# Designing an antibody Fv against a PilZ domain-containing protein

The target is a PilZ domain-containing protein from Rhodospirillaceae: MNLTISGREPRRWSRQTCGSEGVLASEAGEVPVTMLDASRGGFKLRFTPDPLALGMLTPLPRDLHVITASQQIYPSTVLWIKDGLAGCRFYQHQSLDDIAILMTSPFRLQPLDMPV

The starting Fv has a heavy chain (HC) and a light chain (LC), each numbered sequentially: VH: DVQLQESGPSLVKPSQTLSLTCSVTGDSSRSGYLSWIRKFPGNRLEYMGYVSRRGKTYYNPSLKSRISITRDTSKNQYYLDLNSVTTEDTATYYCANTGLRYWGQGTLVTVSA VL: DIVLTQSPATLSVTPGNSVSLSCRASQSVQAALHWYQQKSHESPRLLIKYASTLLSGIPSRFSGSGSGTDFTLSINSVETEDFGMYFCQQALQRLLTFGGGTKLEIK

Here is the predicted structure of the unmutated complex.
Amino acid sequence: MNLTISGREPRRWSRQTCGSEGVLASEAGEVPVTMLDASRGGFKLRFTPDPLALGMLTPLPRDLHVITASQQIYPSTVLWIKDGLAGCRFYQHQSLDDIAILMTSPFRLQPLDMPV
Amino acid sequence: DVQLQESGPSLVKPSQTLSLTCSVTGDSSRSGYLSWIRKFPGNRLEYMGYVSRRGKTYYNPSLKSRISITRDTSKNQYYLDLNSVTTEDTATYYCANTGLRYWGQGTLVTVSA
Amino acid sequence: DIVLTQSPATLSVTPGNSVSLSCRASQSVQAALHWYQQKSHESPRLLIKYASTLLSGIPSRFSGSGSGTDFTLSINSVETEDFGMYFCQQALQRLLTFGGGTKLEIK
């Protein structure tokens, strides 16, 4: 699916170039993830559903910290997982500026019970 | 649900090592960490540190030269060793699981000659 | 270290009245602030995580608010089982720190 607002977009699919790229990390290891979208109340992740990733995202509900390059922390929880997607909510609603940062900058996810 | 229980001596002499055990039951999770916290007379709580399921440790810098937190995964037990104690180490000692969600009942350790 | 300052140190209240307890951090802890209740001879009980999220089983008369440096625990219509100590705790840094506590007692 291509989404063009006011930018210069070639006529093609930007499936894996939408959203921001991040790392899900713990003492167990690291896996890449993509934040597909975000709103003031939550966000959606894409990940490869291998045992390492699933071990860090389950059992549900699963508390995580979303951490930006500027070290801003957004406490969150994983509510559902389906077909390599995870739906998550923030513990507090975020400002639109913070959402823009999350959608345009690298981030890290850390499960609270698996310290790095 | 998780149940935690501290055990060990209630009286320790100055300069000795305070050694406590936390026994954990009801936790089928293989992830997480176990923390030690103490409460001094006067209700001040102090975080002492943790050990993770994979053996990584973190210690309160104020205790780093004296503290050791370890685990025996086969027994699901966790251990606190605090060396060279003084009367200022008199406190109620708690273990708690990840996020400090569940706590043991606490054990009072008095350091006295 | 992040220092948490709780006020008042003691709060006397008649059951049925509402109260608010304050916790102030020496630097921003963002939303990483938790509240505990501890009654005499009991372990701390987690009431609220991340400033405002009630744990399952905690009565709805408890609520929390705040972010950054200023946080409030509110109890609407205090009941007799609510008396005891209340502690705030920050979880932004690995060195977890606690406030000095507020004692809630019957007036």

All structures and binding changes here are computed predictions, not laboratory measurements.

## 1. HC arginine 54 to glycine

What happens when HC Arg54, in CDR-H2, becomes glycine? Predicted affinity holds about steady, and the starting design remains the running best.

Arginine rests against target Glu27 and Ala28, and its backbone hydrogen-bonds to Glu27. Glycine gives up the packing but keeps the bond, suggesting that the long, charged side chain adds little.

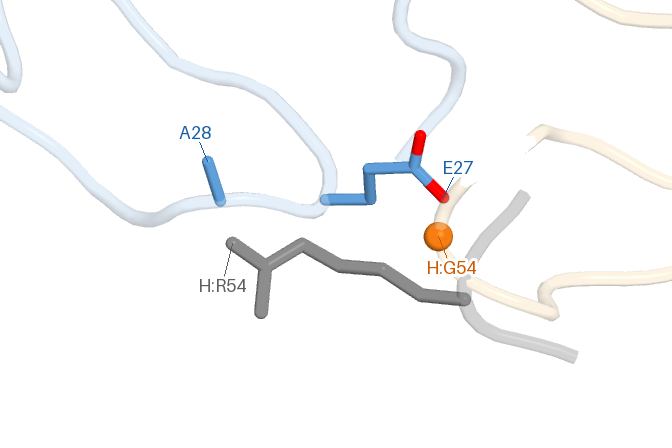
HC arginine 54 (gray) to glycine (orange), with target Glu27 and Ala28 (blue). Here and below, any dashes link polar atoms that lie close in one sampled model; a bond that most other predictions lack is treated as absent in the text.

## 2. LC alanine 31 to isoleucine

How does CDR-L1 respond to isoleucine in place of LC Ala31? Predicted affinity increases, and this variant becomes the running best.

Alanine touches only target Gln92, whereas isoleucine also reaches Pro75, whose nonpolar ring plausibly suits a larger hydrophobic partner. Nearby, LC Gln30 gains a hydrogen bond to the target's Gln71 backbone, and LC Ser52 replaces the LC Gly66 backbone in bonding to target Gln92.

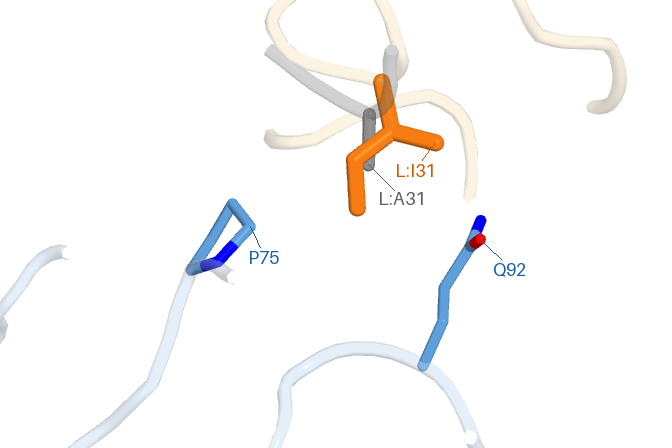
LC alanine 31 to isoleucine, with target Pro75 and Gln92.

## 3. HC threonine 98 to tyrosine

What does tyrosine do in place of HC Thr98, in CDR-H3? It decreases predicted affinity sharply, so threonine stays.

The compact threonine sits against target Asp113. With tyrosine, the Fv has no reliably predicted placement on the target, perhaps because the ring needs more room than this spot offers.

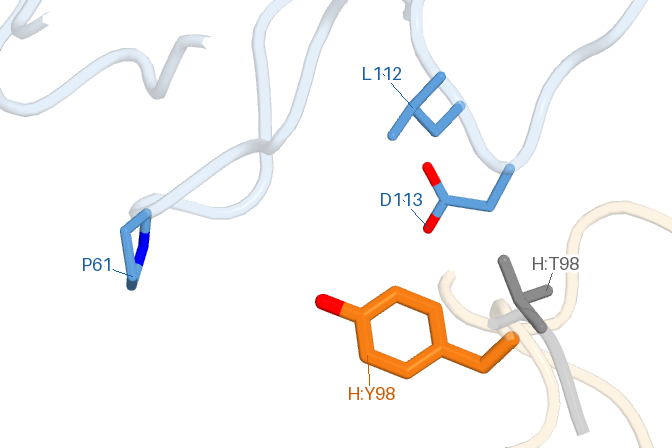
HC threonine 98 to tyrosine, with target Pro61, Leu112 and Asp113.

## 4. LC glutamine 93 to glycine

What follows from trimming LC Gln93, in CDR-L3, to glycine? Predicted affinity increases, and the substitution joins LC Ile31 in the running best.

Neither residue makes lasting contact with the target, so the contacts do not explain the gain. Glycine permits more backbone conformations and might let the loop settle more comfortably.

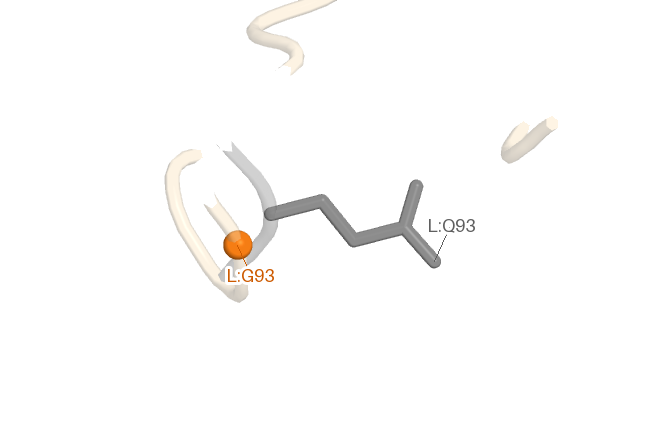
LC glutamine 93 to glycine, with no target residue near enough to draw.

## 5. HC arginine 54 to histidine

How does histidine compare with HC Arg54? The variant shows a decrease in predicted affinity and is set aside.

Arginine lies against target Glu27 and Ala28. Histidine touches and hydrogen-bonds to Glu27 but loses Ala28. Since glycine also loses Ala28 without evident cost, the trouble may lie in accommodating the polar ring. A new hydrogen bond need not be a net gain.

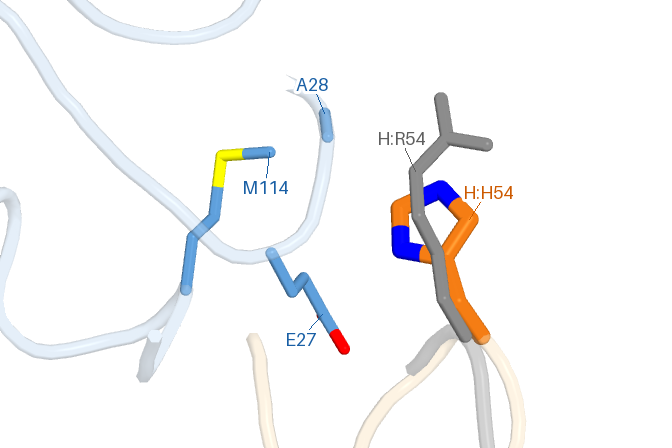
HC arginine 54 to histidine, with target Glu27, Ala28 and Met114.

## 6. HC tyrosine 50 to isoleucine

What if HC Tyr50, in CDR-H2, becomes isoleucine? Predicted affinity decreases steeply, and the running best keeps tyrosine.

Tyrosine packs against target Pro115, while the variant's binding arrangement is uncertain. Aromatic rings often pair well with proline, and a shorter, branched side chain probably cannot supply the same surface despite being hydrophobic.

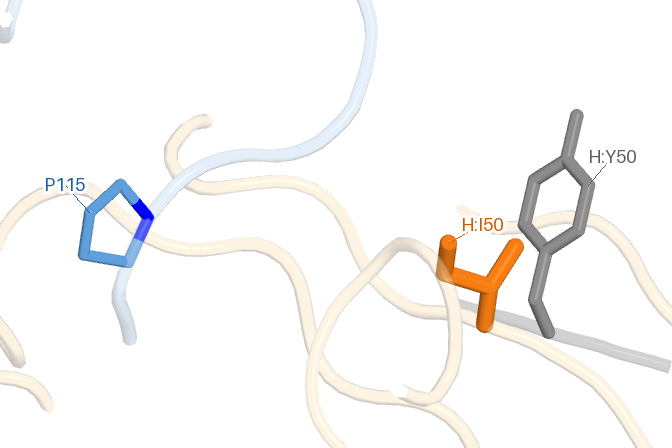
HC tyrosine 50 to isoleucine, with target Pro115.

## 7. LC lysine 49 to valine

What is the effect of valine at the framework position LC Lys49? A large decrease in predicted affinity follows, so lysine is retained.

Lysine forms a salt bridge with target Asp63 and both hydrogen-bonds to and leans on target Tyr91. Valine has neither the charge nor the reach for that role, which likely explains why the complex can no longer be modelled with confidence.

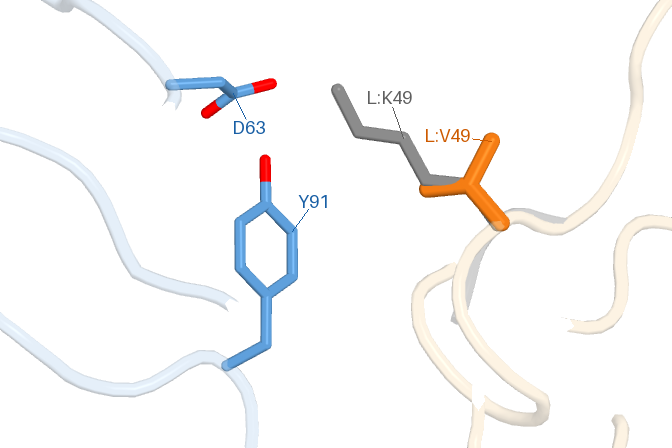
LC lysine 49 to valine, overlaid on the earlier design's pose, with target Asp63 and Tyr91.

## 8. HC lysine 56 to methionine

How does the design fare with methionine replacing HC Lys56 in CDR-H2? Its predicted affinity decreases greatly, and the substitution is dropped.

Lysine touches target Val116 and hydrogen-bonds to its backbone. Methionine is similar in length but uncharged, and it leaves the docking unresolved. The charged amino group may be what matters, with acidic target Glu27 also nearby.

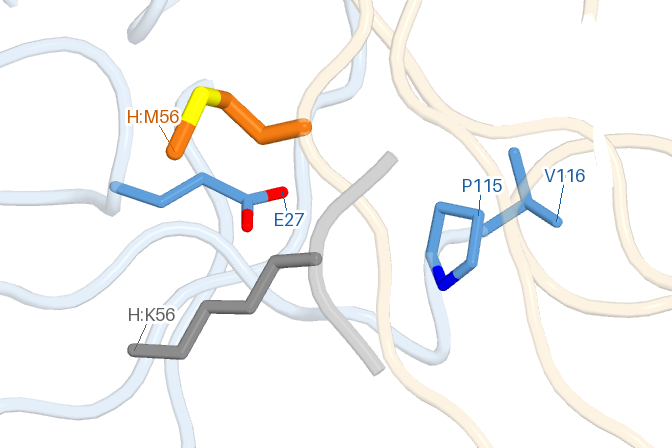
HC lysine 56 to methionine, with target Glu27, Pro115 and Val116.

## 9. LC isoleucine 31 to asparagine

What comes of exchanging LC Ile31 for asparagine? Predicted affinity decreases by a wide margin, leaving isoleucine in place.

Isoleucine spans target Pro75 and Gln92, while asparagine yields no dependable complex. The two are broadly similar in size, so this result and the one for alanine suggest that the position favors bulk that is nonpolar.

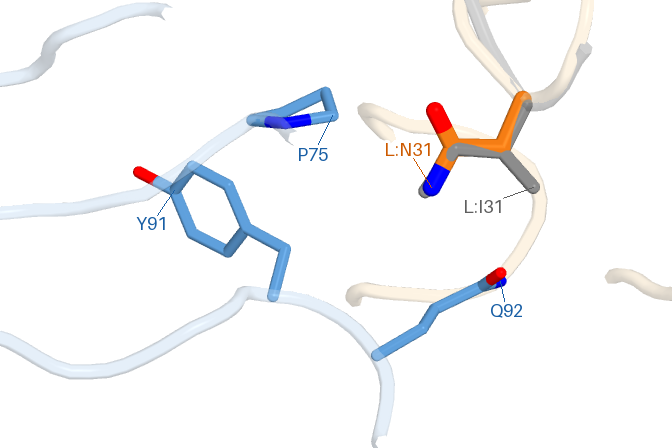
LC isoleucine 31 to asparagine, with target Pro75, Tyr91 and Gln92.

## 10. HC arginine 54 to leucine

What does leucine bring in place of HC Arg54? Predicted affinity is essentially unchanged, and the running best keeps arginine.

Leucine preserves the packing against target Glu27 and Ala28, again suggesting that charge is dispensable here. HC Lys56 meanwhile leaves target Val116 for Glu27, so its hydrogen bond to the Val116 backbone appears replaceable.

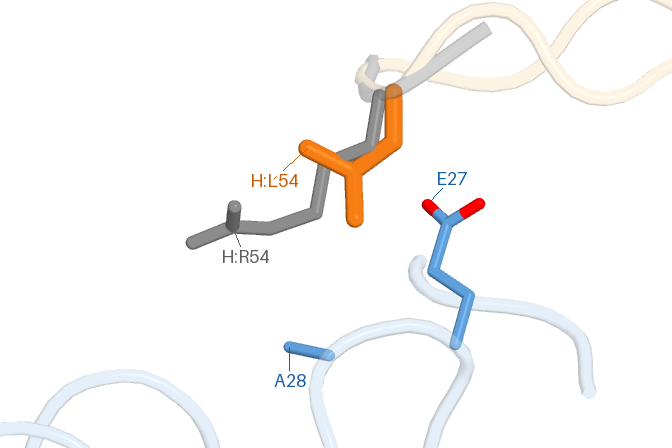
HC arginine 54 to leucine, with target Glu27 and Ala28.

## 11. LC threonine 53 to isoleucine

What happens in CDR-L2 when LC Thr53 becomes isoleucine? Predicted affinity decreases sharply, and threonine is kept.

Both residues rest on target Tyr91, so the contacts leave the loss unexplained. Threonine's smaller size or its hydroxyl may matter.

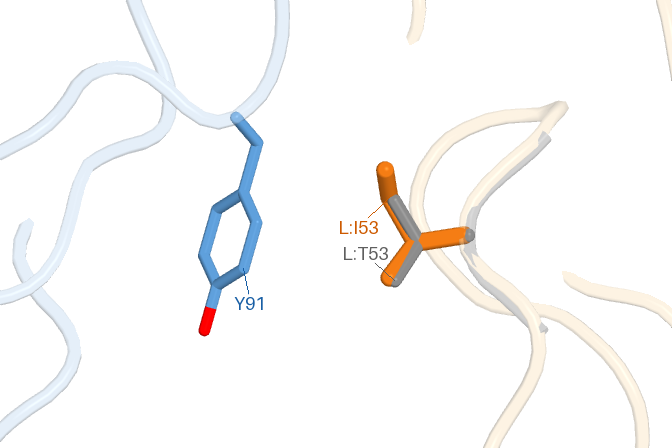
LC threonine 53 to isoleucine, with target Tyr91.

## 12. LC alanine 91 to histidine

How does CDR-L3 respond to histidine at LC Ala91? The substitution decreases predicted affinity and is not carried forward.

Alanine only grazes target His65, and histidine does no more, although HC Lys56 picks up contact with target Glu27. These contacts offer no clear cause. The larger polar ring may be costly to accommodate without a partner of its own.

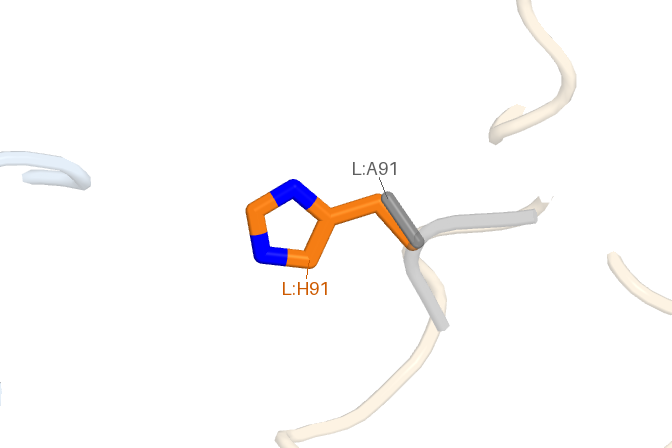
LC alanine 91 to histidine, with no target residue near enough to draw.

## 13. HC tyrosine 50 to glutamate

What if glutamate takes the place of HC Tyr50? The result is a large decrease in predicted affinity, so tyrosine stays.

The ring that meets target Pro115 gives way to a negative charge, and no convincing binding mode emerges. Because hydrophobic isoleucine also fares badly, the missing aromatic ring is the simplest shared explanation.

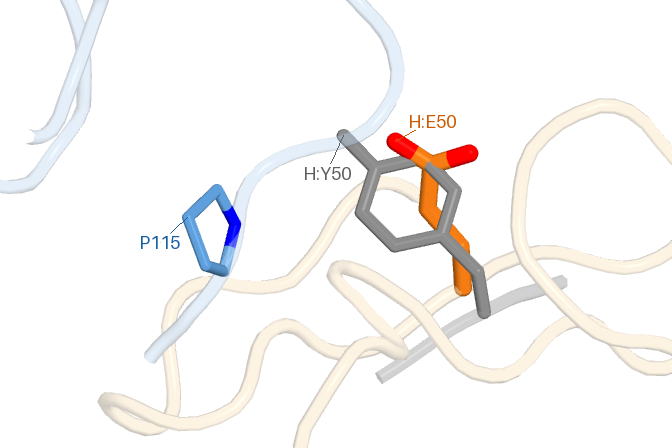
HC tyrosine 50 to glutamate, with target Pro115.

## 14. HC arginine 54 to asparagine

How does asparagine perform instead of HC Arg54? Predicted affinity decreases, and arginine remains.

Asparagine keeps contact with target Glu27 but loses Ala28, as histidine does. Since glycine and leucine are both tolerated, a possible reading is that shorter polar side chains give up water here without enough in return.

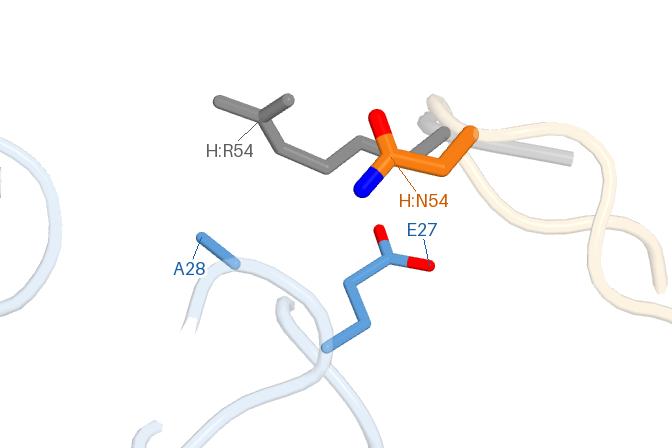
HC arginine 54 to asparagine, with target Glu27 and Ala28.

## 15. LC alanine 32 to leucine

What follows when LC Ala32, in CDR-L1, becomes leucine? Predicted affinity increases, making this variant the running best.

Alanine has no consistent contact with the target, whereas leucine reaches target His65 and Ile73. It probably fills unused space over these strand residues, adding nonpolar packing next to LC Ile31.

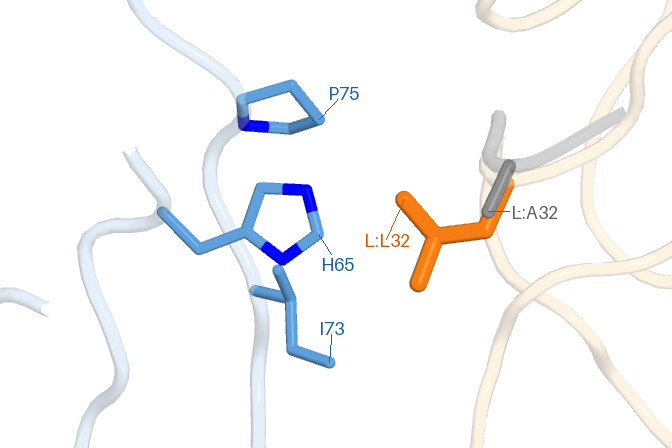
LC alanine 32 to leucine, with target His65, Ile73 and Pro75.

## The resulting design

The best design overall combines three LC substitutions: alanine 31 to isoleucine, alanine 32 to leucine and glutamine 93 to glycine. Its predicted affinity is far above that of the start, and its interface is modelled with confidence.

Its sequence is: VH: DVQLQESGPSLVKPSQTLSLTCSVTGDSSRSGYLSWIRKFPGNRLEYMGYVSRRGKTYYNPSLKSRISITRDTSKNQYYLDLNSVTTEDTATYYCANTGLRYWGQGTLVTVSA VL: DIVLTQSPATLSVTPGNSVSLSCRASQSVQILLHWYQQKSHESPRLLIKYASTLLSGIPSRFSGSGSGTDFTLSINSVETEDFGMYFCQQALGRLLTFGGGTKLEIK

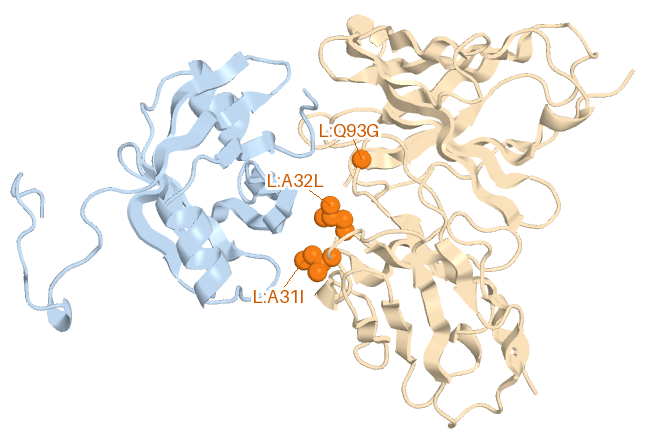
The final complex, with the target pale blue, the binder pale orange and the side chains that differ from the start as orange spheres.

## What this target wants from a binder

The predictions favor sizeable nonpolar side chains at LC positions 31 and 32, covering target Pro75, Ile73 and His65. They also favor LC Lys49 beside target Asp63 and Tyr91, threonine at LC 53, alanine at LC 91 and, for unclear reasons, glycine at LC 93. LC Gln30, Tyr50 and Ser52 supply modelled hydrogen bonds, though no variant tests them.

On the heavy chain, the predictions favor aromatic HC Tyr50 against target Pro115, compact HC Thr98 against target Asp113, and a charged lysine at HC 56. Untested HC Arg53 also forms a salt bridge with target Asp113 in the final model. HC 54 is more permissive, accepting arginine, leucine or glycine.

The predictions argue against histidine or asparagine at HC 54, asparagine at LC 31, bulky rings at HC 98 or LC 91, and loss of the ring at HC 50. Added hydrophobic bulk helps predicted affinity where it extends an alanine toward the target, but hydrophobic replacements for LC Lys49, LC Thr53 or HC Lys56 decrease it sharply.